# Editing a nanobody against an actinomycete ASCH domain protein

The surface covered by the binder consists of a short helix, the glutamate-rich loop that follows it, and a neighbouring nonpolar patch on the strands. It belongs to an ASCH domain-containing protein from Actinomycetes, and the sequence shown may be just one domain. The binder is a 113-residue nanobody. Every structure and binding outcome here is computed, and none is measured.

Target sequence: MWPRIGALRTLALGTPGELRATLNTLVLAGVKTATAGRLAEYAEEGEELEQVGERLVLVDDNDALAGVVEITGVEVVRFGDVPWEFARAEGEGDRSIEEWRAGHSAYWARLGTPVDDDTPIVCLRLRLVSGGEGGVASGDLGT

Starting nanobody: QVQLQESGGGLVQAGGSLRLSCAASGNTSGILLTGWYRQAPGKEREFVAAITTKDFAYYADSVKGRFTISRDNAKNTVYLQMNSLKPEDTAVYYCASGGQKYWGQGTQVTVSS

Here is the predicted structure of the unmutated complex.
């Protein structure tokens, strides 16, 4: 089962280190509004799919709160059927669905959990609800 | 509230087949994933198979090709067809929904050699 902070499940993006920091920055900037995972992980961990309206705690490498997101969409599709508009919403710089598939295929292969076109993928849509502890710089309001 | 009831367990010789059923009752809205888990004596419970409400399925490597998970939405029932059973498949089989939020009581499967 995935960790909780309070009543909320945590969302740990990518692998620890630079990738996670980059993905978290994209969510905090409002650029990344989607994320994809393997259905296999949910099944093996005994976790239900997220539900629309559910809040998750975005975490850093220390499992500390980096922000809070709200799930705005949940869909399971075959990897080969992930639509371009979802890949665009991931905000990770892919220029085509082919580029997105190649990048994600390579990512999961590096983790020892390779995928093919028939692999079920959980496609989450999300939005930032709040940034990390320590707050937004309020001094940026005057310009 | 969701209640889950397993049925279909029993004793079978190696190479045989069984079909397990998991009937759900109560308010199943918001349940998207239902799975089968098993626990052999002295071992931890392990994942067997899972299915979504749109029929996407996933299987543990140890059962892939031998077991088939399916669902009947009209009956709120999930099935596990177990073929080519082996003695190592002997366990209590549990159905779970909402991830691990709701559990059935389990049904015994015993595969004799």
């Amino acid at each position: 089962m995935w960790p909780r902070i309070g009543a909320l499940r945590t969302l740990a993006l990518g692998t620890p280190g630079e990738l996670r920091a980059t993905l978290n920055t994209l969510v905090l900037a409002g650029v990344k509004t989607a994320t994809a995972g393997r259905l296999a992980e949910y099944a093996e961990e005994g976790e239900e799919l997220e539900q629309v309206g559910e809040r998750l705690v975005l975490v850093d490498d220390n499992d500390a709160l980096a922000g809070v997101v709200e799930i705005t969409g949940v869909e399971v599709v075959r990897f080969g059927d992930v639509p371009w508009e979802f890949a665009r919403a991931e905000g990770e710089g892919d220029r085509s669905i082919e580029e997105w598939r190649a990048g994600h295929s390579a990512y999961w292969a590096r983790l020892g959990t390779p995928v093919d076109d028939d692999t079920p993928i959980v496609c989450l849509r999300l939005r930032l609800v709040s940034g990390g502890e320590g707050g937004v710089a309020s001094g940026d309001l005057g310009t | 509230q969701v209640q889950l009831q397993e049925s279909g367990g029993g004793l079978v010789q190696a190479g045989g087949s069984l079909r397990l059923s998991c009937a759900a009752s109560g308010n199943t809205s918001g349940i998207l994933l239902t799975g089968w888990y098993r626990q052999a004596p002295g071992k931890e419970r392990e994942f067997v198979a899972a299915i979504t409400t749109k029929d996407f399925a996933y299987y543990a490597d140890s059962v892939k090709g031998r077991f088939t998970i399916s669902r009947d939405n009209a009956k709120n029932t999930v099935y596990l067809q177990m073929n080519s059973l082996k003695p190592e498949d002997t366990a209590v089989y549990y159905c779970a929904s909402g991830g691990q939020k709701y559990w059935g009581q389990g049904t015994q499967v015993t595969v004799s050699s």

Numbering runs sequentially along each chain and follows no antibody scheme. The target's helix presents Leu39, Ala40, Tyr42, Ala43 and Glu44, its loop runs from Gly46 through Gln51, and its strands supply Val76, Val77 and Pro120.

In the starting model, the nanobody's CDR1 lies along the loop, with backbone hydrogen bonds from Gly30 to target Gln51 and from Leu32 and Leu33 to target Glu48. Framework residues Tyr37 and Phe47 meet the helix. CDR2 spans the helix and strands through Thr52, Phe56 and Tyr58, while Gln100 of CDR3 meets target Gly46. Each round makes one edit to the baseline, the best design so far.

## Round 1: Gln100Glu

Gln100, in CDR3, rests against target Gly46, and their backbones share a hydrogen bond. Changing it to glutamate is expected to reduce affinity sharply, so the starting design remains the baseline.

The variant has no reliable bound model. Glutamate has nearly the shape of glutamine but carries a negative charge, and target Gly46 is flanked by Glu44, Glu45, Glu47 and Glu48. Repulsion is the likely cause.

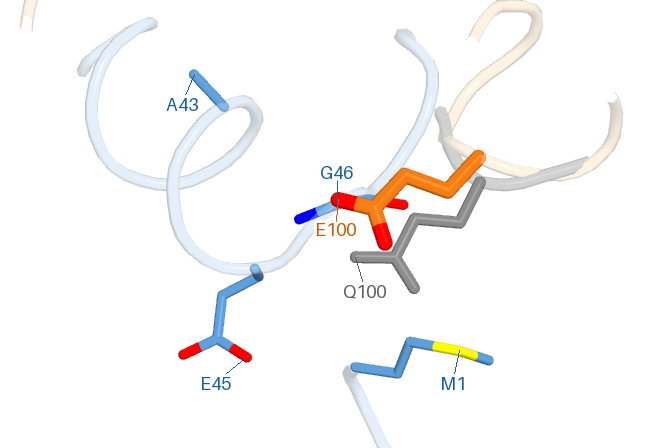
Gln100Glu overlaid on the earlier design's pose near target Met1, Ala43, Glu45 and Gly46, with the old side chain in gray, the new one in orange and target residues in blue. In every panel, a dashed line is a polar contact in that particular model; the description keeps to bonds found in a majority of the models.

## Round 2: Leu32Asn

In CDR1, Leu32 makes a backbone hydrogen bond to target Glu48 and leans on target Leu49. Asparagine here is expected to enhance affinity greatly, and the variant becomes the baseline.

Asn32 keeps both interactions, so the contacts do not explain the gain. Possibly a polar amide suits this glutamate-lined spot better than a hydrocarbon, while retaining enough bulk to meet Leu49.

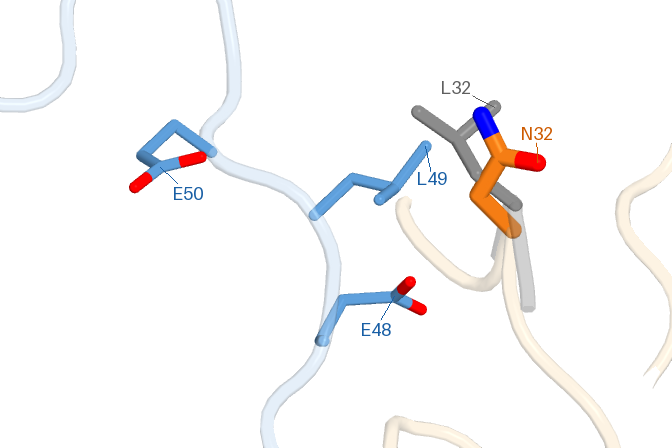
Leu32Asn beside target Glu48, Leu49 and Glu50.

## Round 3: Ala57Pro

Ala57 of CDR2 only grazes target Pro120. With proline in its place, a large drop in affinity is expected, and the edit is discarded.

Pro57 makes the same marginal contact, which suggests a cause within the nanobody. Proline lacks a backbone NH and restricts the chain's angles, so it may distort the segment that positions Phe56 and Tyr58.

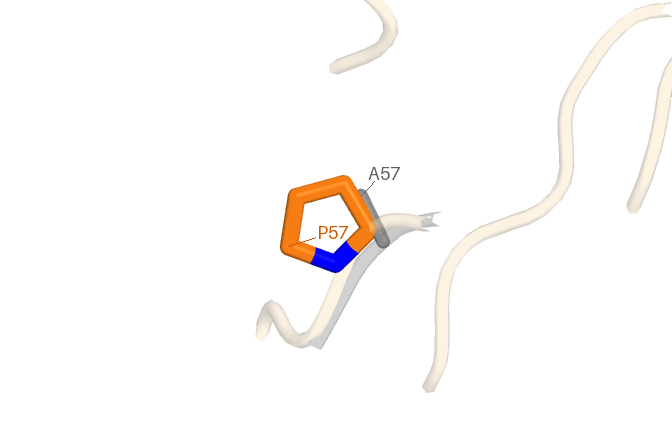
Ala57Pro, with no target residue close enough to be drawn.

## Round 4: Leu33Glu

CDR1's Leu33 sits against target Tyr42 while its backbone hydrogen-bonds to target Glu48. The edit to glutamate is expected to reduce affinity severely, and the baseline keeps its leucine.

No dependable placement on the target emerges. The edit probably does double harm, removing a nonpolar partner for the tyrosine ring and bringing a carboxylate close to the target's Glu47 and Glu48.

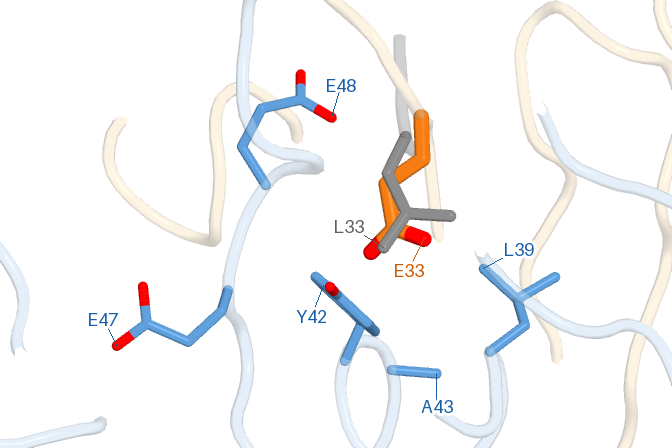
Leu33Glu superimposed on the earlier design's pose, among target Leu39, Tyr42, Ala43, Glu47 and Glu48.

## Round 5: Phe56Leu

Phe56, in CDR2, covers the target's nonpolar patch of Val76, Val77 and Pro120. Leucine is expected to reduce affinity and is not carried forward.

Leu56 reaches the same residues, and nanobody Leu33 picks up a contact with target Leu39. Touching the same partners need not mean fitting them equally well: a flat aromatic ring probably covers this patch more fully than a smaller, branched side chain.

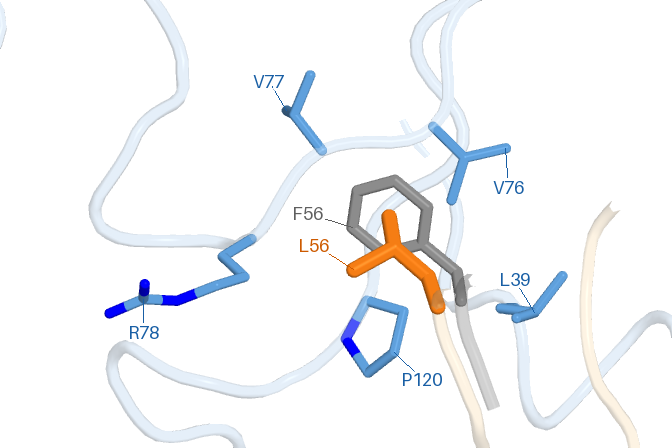
Phe56Leu with target Leu39, Val76, Val77, Arg78 and Pro120.

## Round 6: Gly98Ser

Gly98 lies in CDR3, in faint contact with target Gly46 and Glu48. Expected affinity falls steeply with serine, leaving the baseline as it is.

The predicted binding geometry becomes uncertain. Serine is a small addition, but glycine may be needed here, either because the target loop leaves little room or because CDR3 adopts a bend that other residues resist.

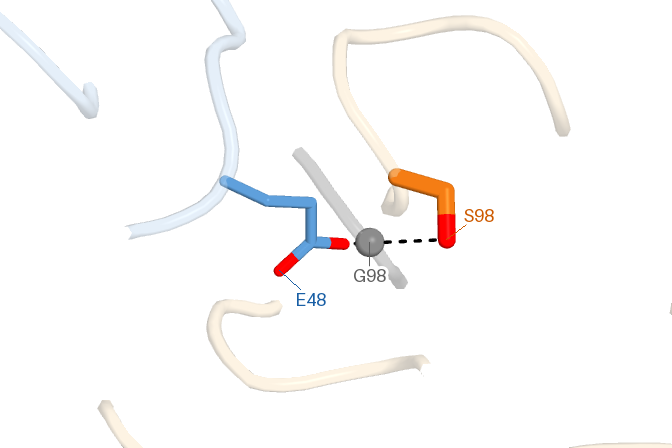
Gly98Ser near target Glu48.

## Round 7: Gly98Ile

The same Gly98, at the fringe of target Gly46 and Glu48, now becomes isoleucine. This is expected to reduce affinity by a wide margin, and glycine stays.

Again the complex cannot be modelled with confidence. Since a nonpolar side chain fails as the polar serine does, space or backbone shape seems a more likely constraint than polarity.

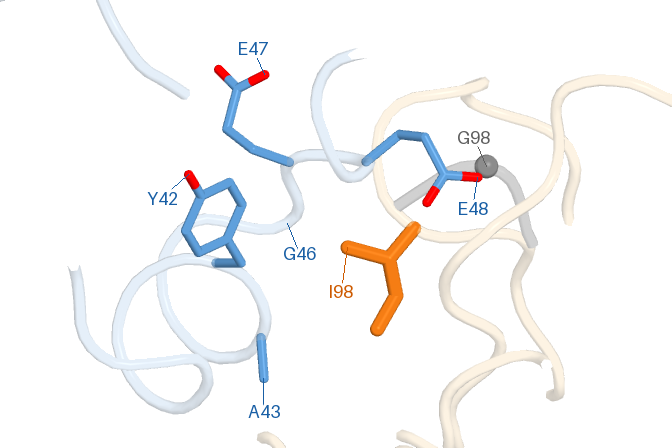
Gly98Ile laid onto the earlier design's pose, with target Tyr42, Ala43, Gly46, Glu47 and Glu48.

## Round 8: Gln100Thr

Gln100, which lies against target Gly46 and bonds to it backbone to backbone, is replaced by threonine. The edit is expected to enhance affinity and joins Asn32 in the baseline.

Thr100 preserves the packing and the backbone bond, and its side chain adds a hydrogen bond to the backbone of Gly46. A short, neutral residue holds its hydroxyl close to the main chain, which plausibly lets it grip this loop without the repulsion suspected for glutamate.

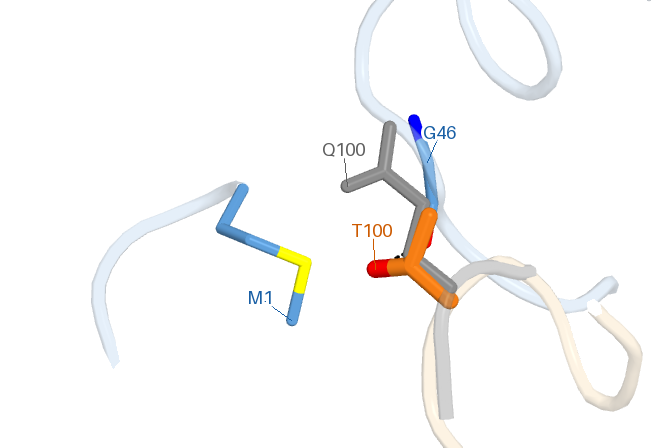
Gln100Thr beside target Met1 and Gly46.

## Round 9: Asn32Ser

Asn32 in CDR1 touches target Leu49 and holds target Glu48 through a backbone hydrogen bond. Shortening it to serine is expected to reduce affinity, so asparagine is retained.

Ser32 shows the same contacts, leaving the reason open. Asparagine outperforms both leucine and serine, which suggests that its combination of size and polarity, or its backbone preferences, matters more than polarity alone.

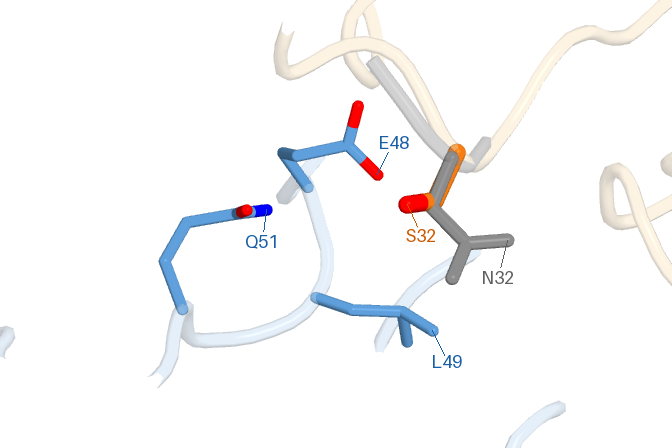
Asn32Ser with target Glu48, Leu49 and Gln51.

## Round 10: Phe56Tyr

This edit adds a hydroxyl to Phe56, the CDR2 ring lying over target Val76, Val77 and Pro120. A reduction in affinity is expected, and the baseline does not change.

Tyr56 keeps the packing and even forms a hydrogen bond to the backbone of Val76. That bond may fail to repay the cost of stripping water from the hydroxyl, or it may pull the ring from its best position.

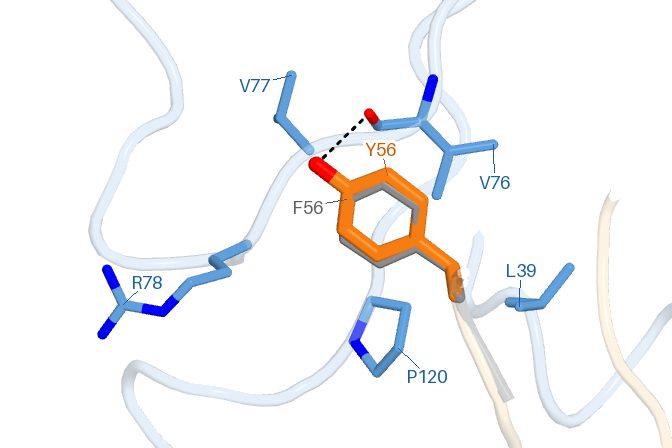
Phe56Tyr among target Leu39, Val76, Val77, Arg78 and Pro120.

## Round 11: Gly98Tyr

Tyrosine replaces Gly98, the CDR3 residue that brushes target Gly46 and Glu48. The variant is expected to have much lower affinity and is set aside.

Its position on the target is unresolved, so no new contacts can be trusted. The result fits the idea that this site has little tolerance for a side chain, whether small, branched or aromatic.

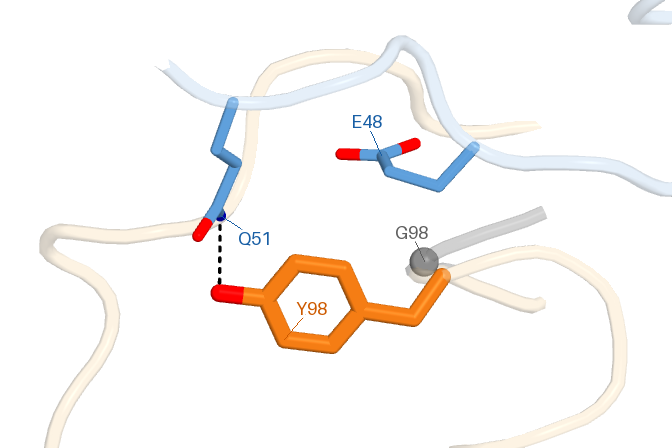
Gly98Tyr near target Glu48 and Gln51.

## Round 12: Phe56Ile

Phe56, still covering target Val76, Val77 and Pro120, is changed to isoleucine. This is expected to reduce affinity, and phenylalanine remains.

Ile56 meets Val76 and Pro120 but misses Val77, and nanobody Tyr58 stops packing against target Glu44. Together with the leucine and tyrosine results, this suggests that the patch prefers a side chain that is both broad and wholly nonpolar.

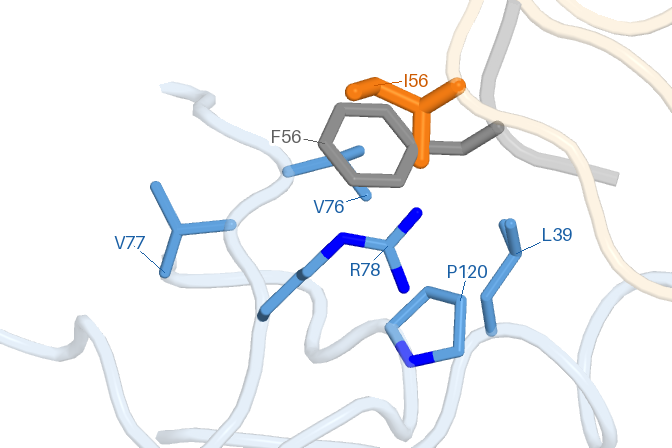
Phe56Ile with target Leu39, Val76, Val77, Arg78 and Pro120.

## Round 13: Tyr58Ala

Tyr58 of CDR2 lies against Ala40 and Glu44 on the target helix and hydrogen-bonds to Glu44. Trimming it to alanine is expected to enhance affinity substantially, and this variant takes over as the baseline.

Ala58 gives up the hydrogen bond and nestles against target Leu39 and Ala40. Elsewhere, nanobody Leu33 gains packing with target Ala43, as does nanobody Phe47 with target Glu44. The tyrosine may have acted as a spacer, so that removing it lets the helix settle closer to the nanobody.

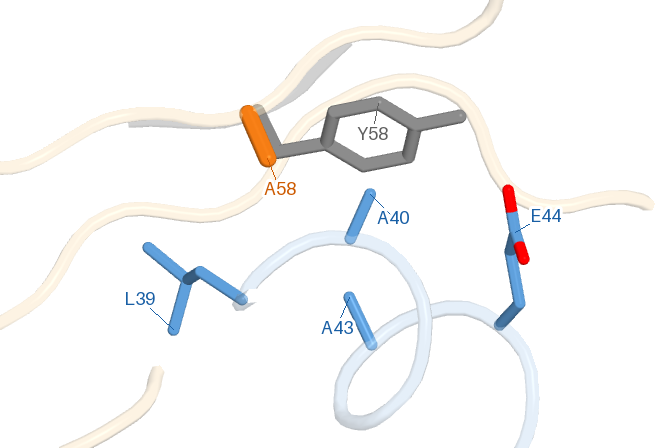
Tyr58Ala against target Leu39, Ala40, Ala43 and Glu44.

## Round 14: Ala58Leu

Ala58, now touching target Leu39 and Ala40, is enlarged to leucine. A major loss of affinity is expected, so alanine stays.

Leu58 keeps those partners and also reaches target Pro120. However, the contacts of nanobody Leu33 with target Ala43 and of nanobody Phe47 with target Glu44 disappear. These are the very ones gained with alanine, supporting the inference that bulk here props the interface apart.

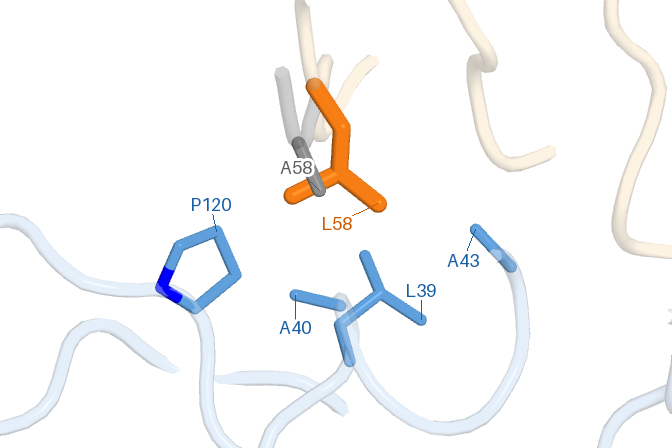
Ala58Leu with target Leu39, Ala40, Ala43 and Pro120.

## Round 15: Ala57Ser

In the current baseline, CDR2's Ala57 skims target Leu39 and Pro120. Serine is expected to leave affinity essentially unchanged and is not adopted.

Ser57 makes the same light contacts. A small side chain here seems to matter little to the interface, consistent with the proline penalty arising from the backbone.

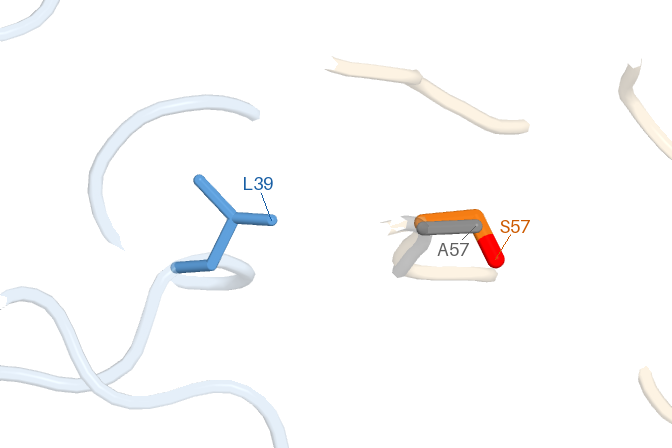
Ala57Ser near target Leu39.

## Round 16: Gly98Glu

Gly98 in CDR3, still just within reach of target Gly46 and Glu48, becomes glutamate. The edit is expected to reduce affinity heavily and is dropped.

Glu98 only grazes Glu48, but CDR1's contacts shift. Nanobody Asn32 gains packing and a hydrogen bond with target Glu48, and nanobody Leu33 meets target Leu39 while losing Tyr42 and Ala43. Nanobody Gly30 also loses its backbone bond to target Gln51. Charge repulsion may contribute, but the neutral replacements fail too, so the loss of glycine is the likelier common cause.

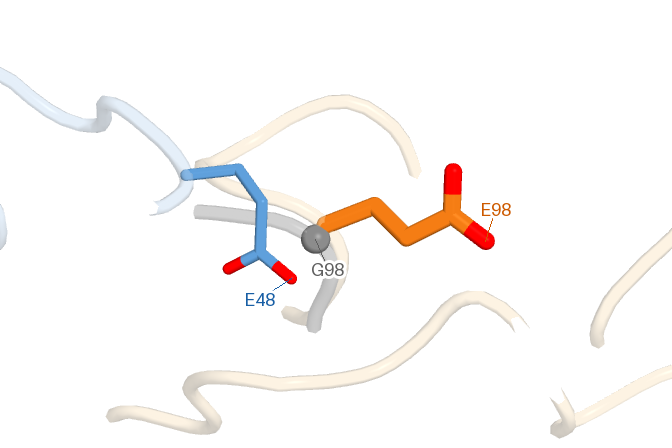
Gly98Glu near target Glu48.

## The final design

The best design carries Leu32Asn, Tyr58Ala and Gln100Thr. It is expected to have much higher affinity than the starting nanobody, and its interface is predicted with confidence.

Final nanobody: QVQLQESGGGLVQAGGSLRLSCAASGNTSGINLTGWYRQAPGKEREFVAAITTKDFAAYADSVKGRFTISRDNAKNTVYLQMNSLKPEDTAVYYCASGGTKYWGQGTQVTVSS

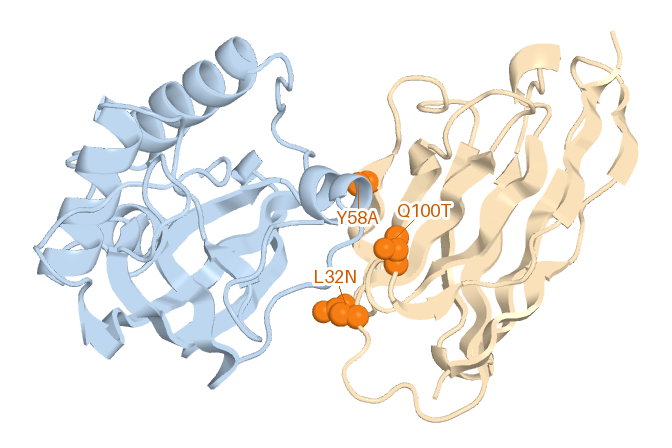
The whole final complex, with the target in pale blue, the nanobody in pale orange and the side chains that differ from the start as orange spheres.

## What this target wants from a binder

Along the target's acidic loop, the predictions favor backbone hydrogen bonds and uncharged residues. The binder's Gly30 bonds to target Gln51, its Asn32 and Leu33 to Glu48, and its Thr100 to Gly46. Asparagine is the preferred residue tested at position 32, and threonine at position 100.

On the helix, they favor close nonpolar packing. Binder Leu33 bridges target Tyr42, Ala43 and the loop's Leu49, while position 58 does best as a small alanine against Leu39 and Ala40. Binder Tyr37 bonds to the backbone of target Ala43, Phe47 meets Ala43 and Glu44, and Thr52 meets Leu39, though these binder positions and Gly30 remain untested. Over the target's Val76, Val77 and Pro120, phenylalanine at binder position 56 is favored above leucine, isoleucine or tyrosine.

The predictions argue against glutamate at binder positions 33, 98 and 100, bulk at 58, proline at 57, and every tested replacement of Gly98. Overall, they favor a close fit across the whole surface, even at the price of an individual hydrogen bond.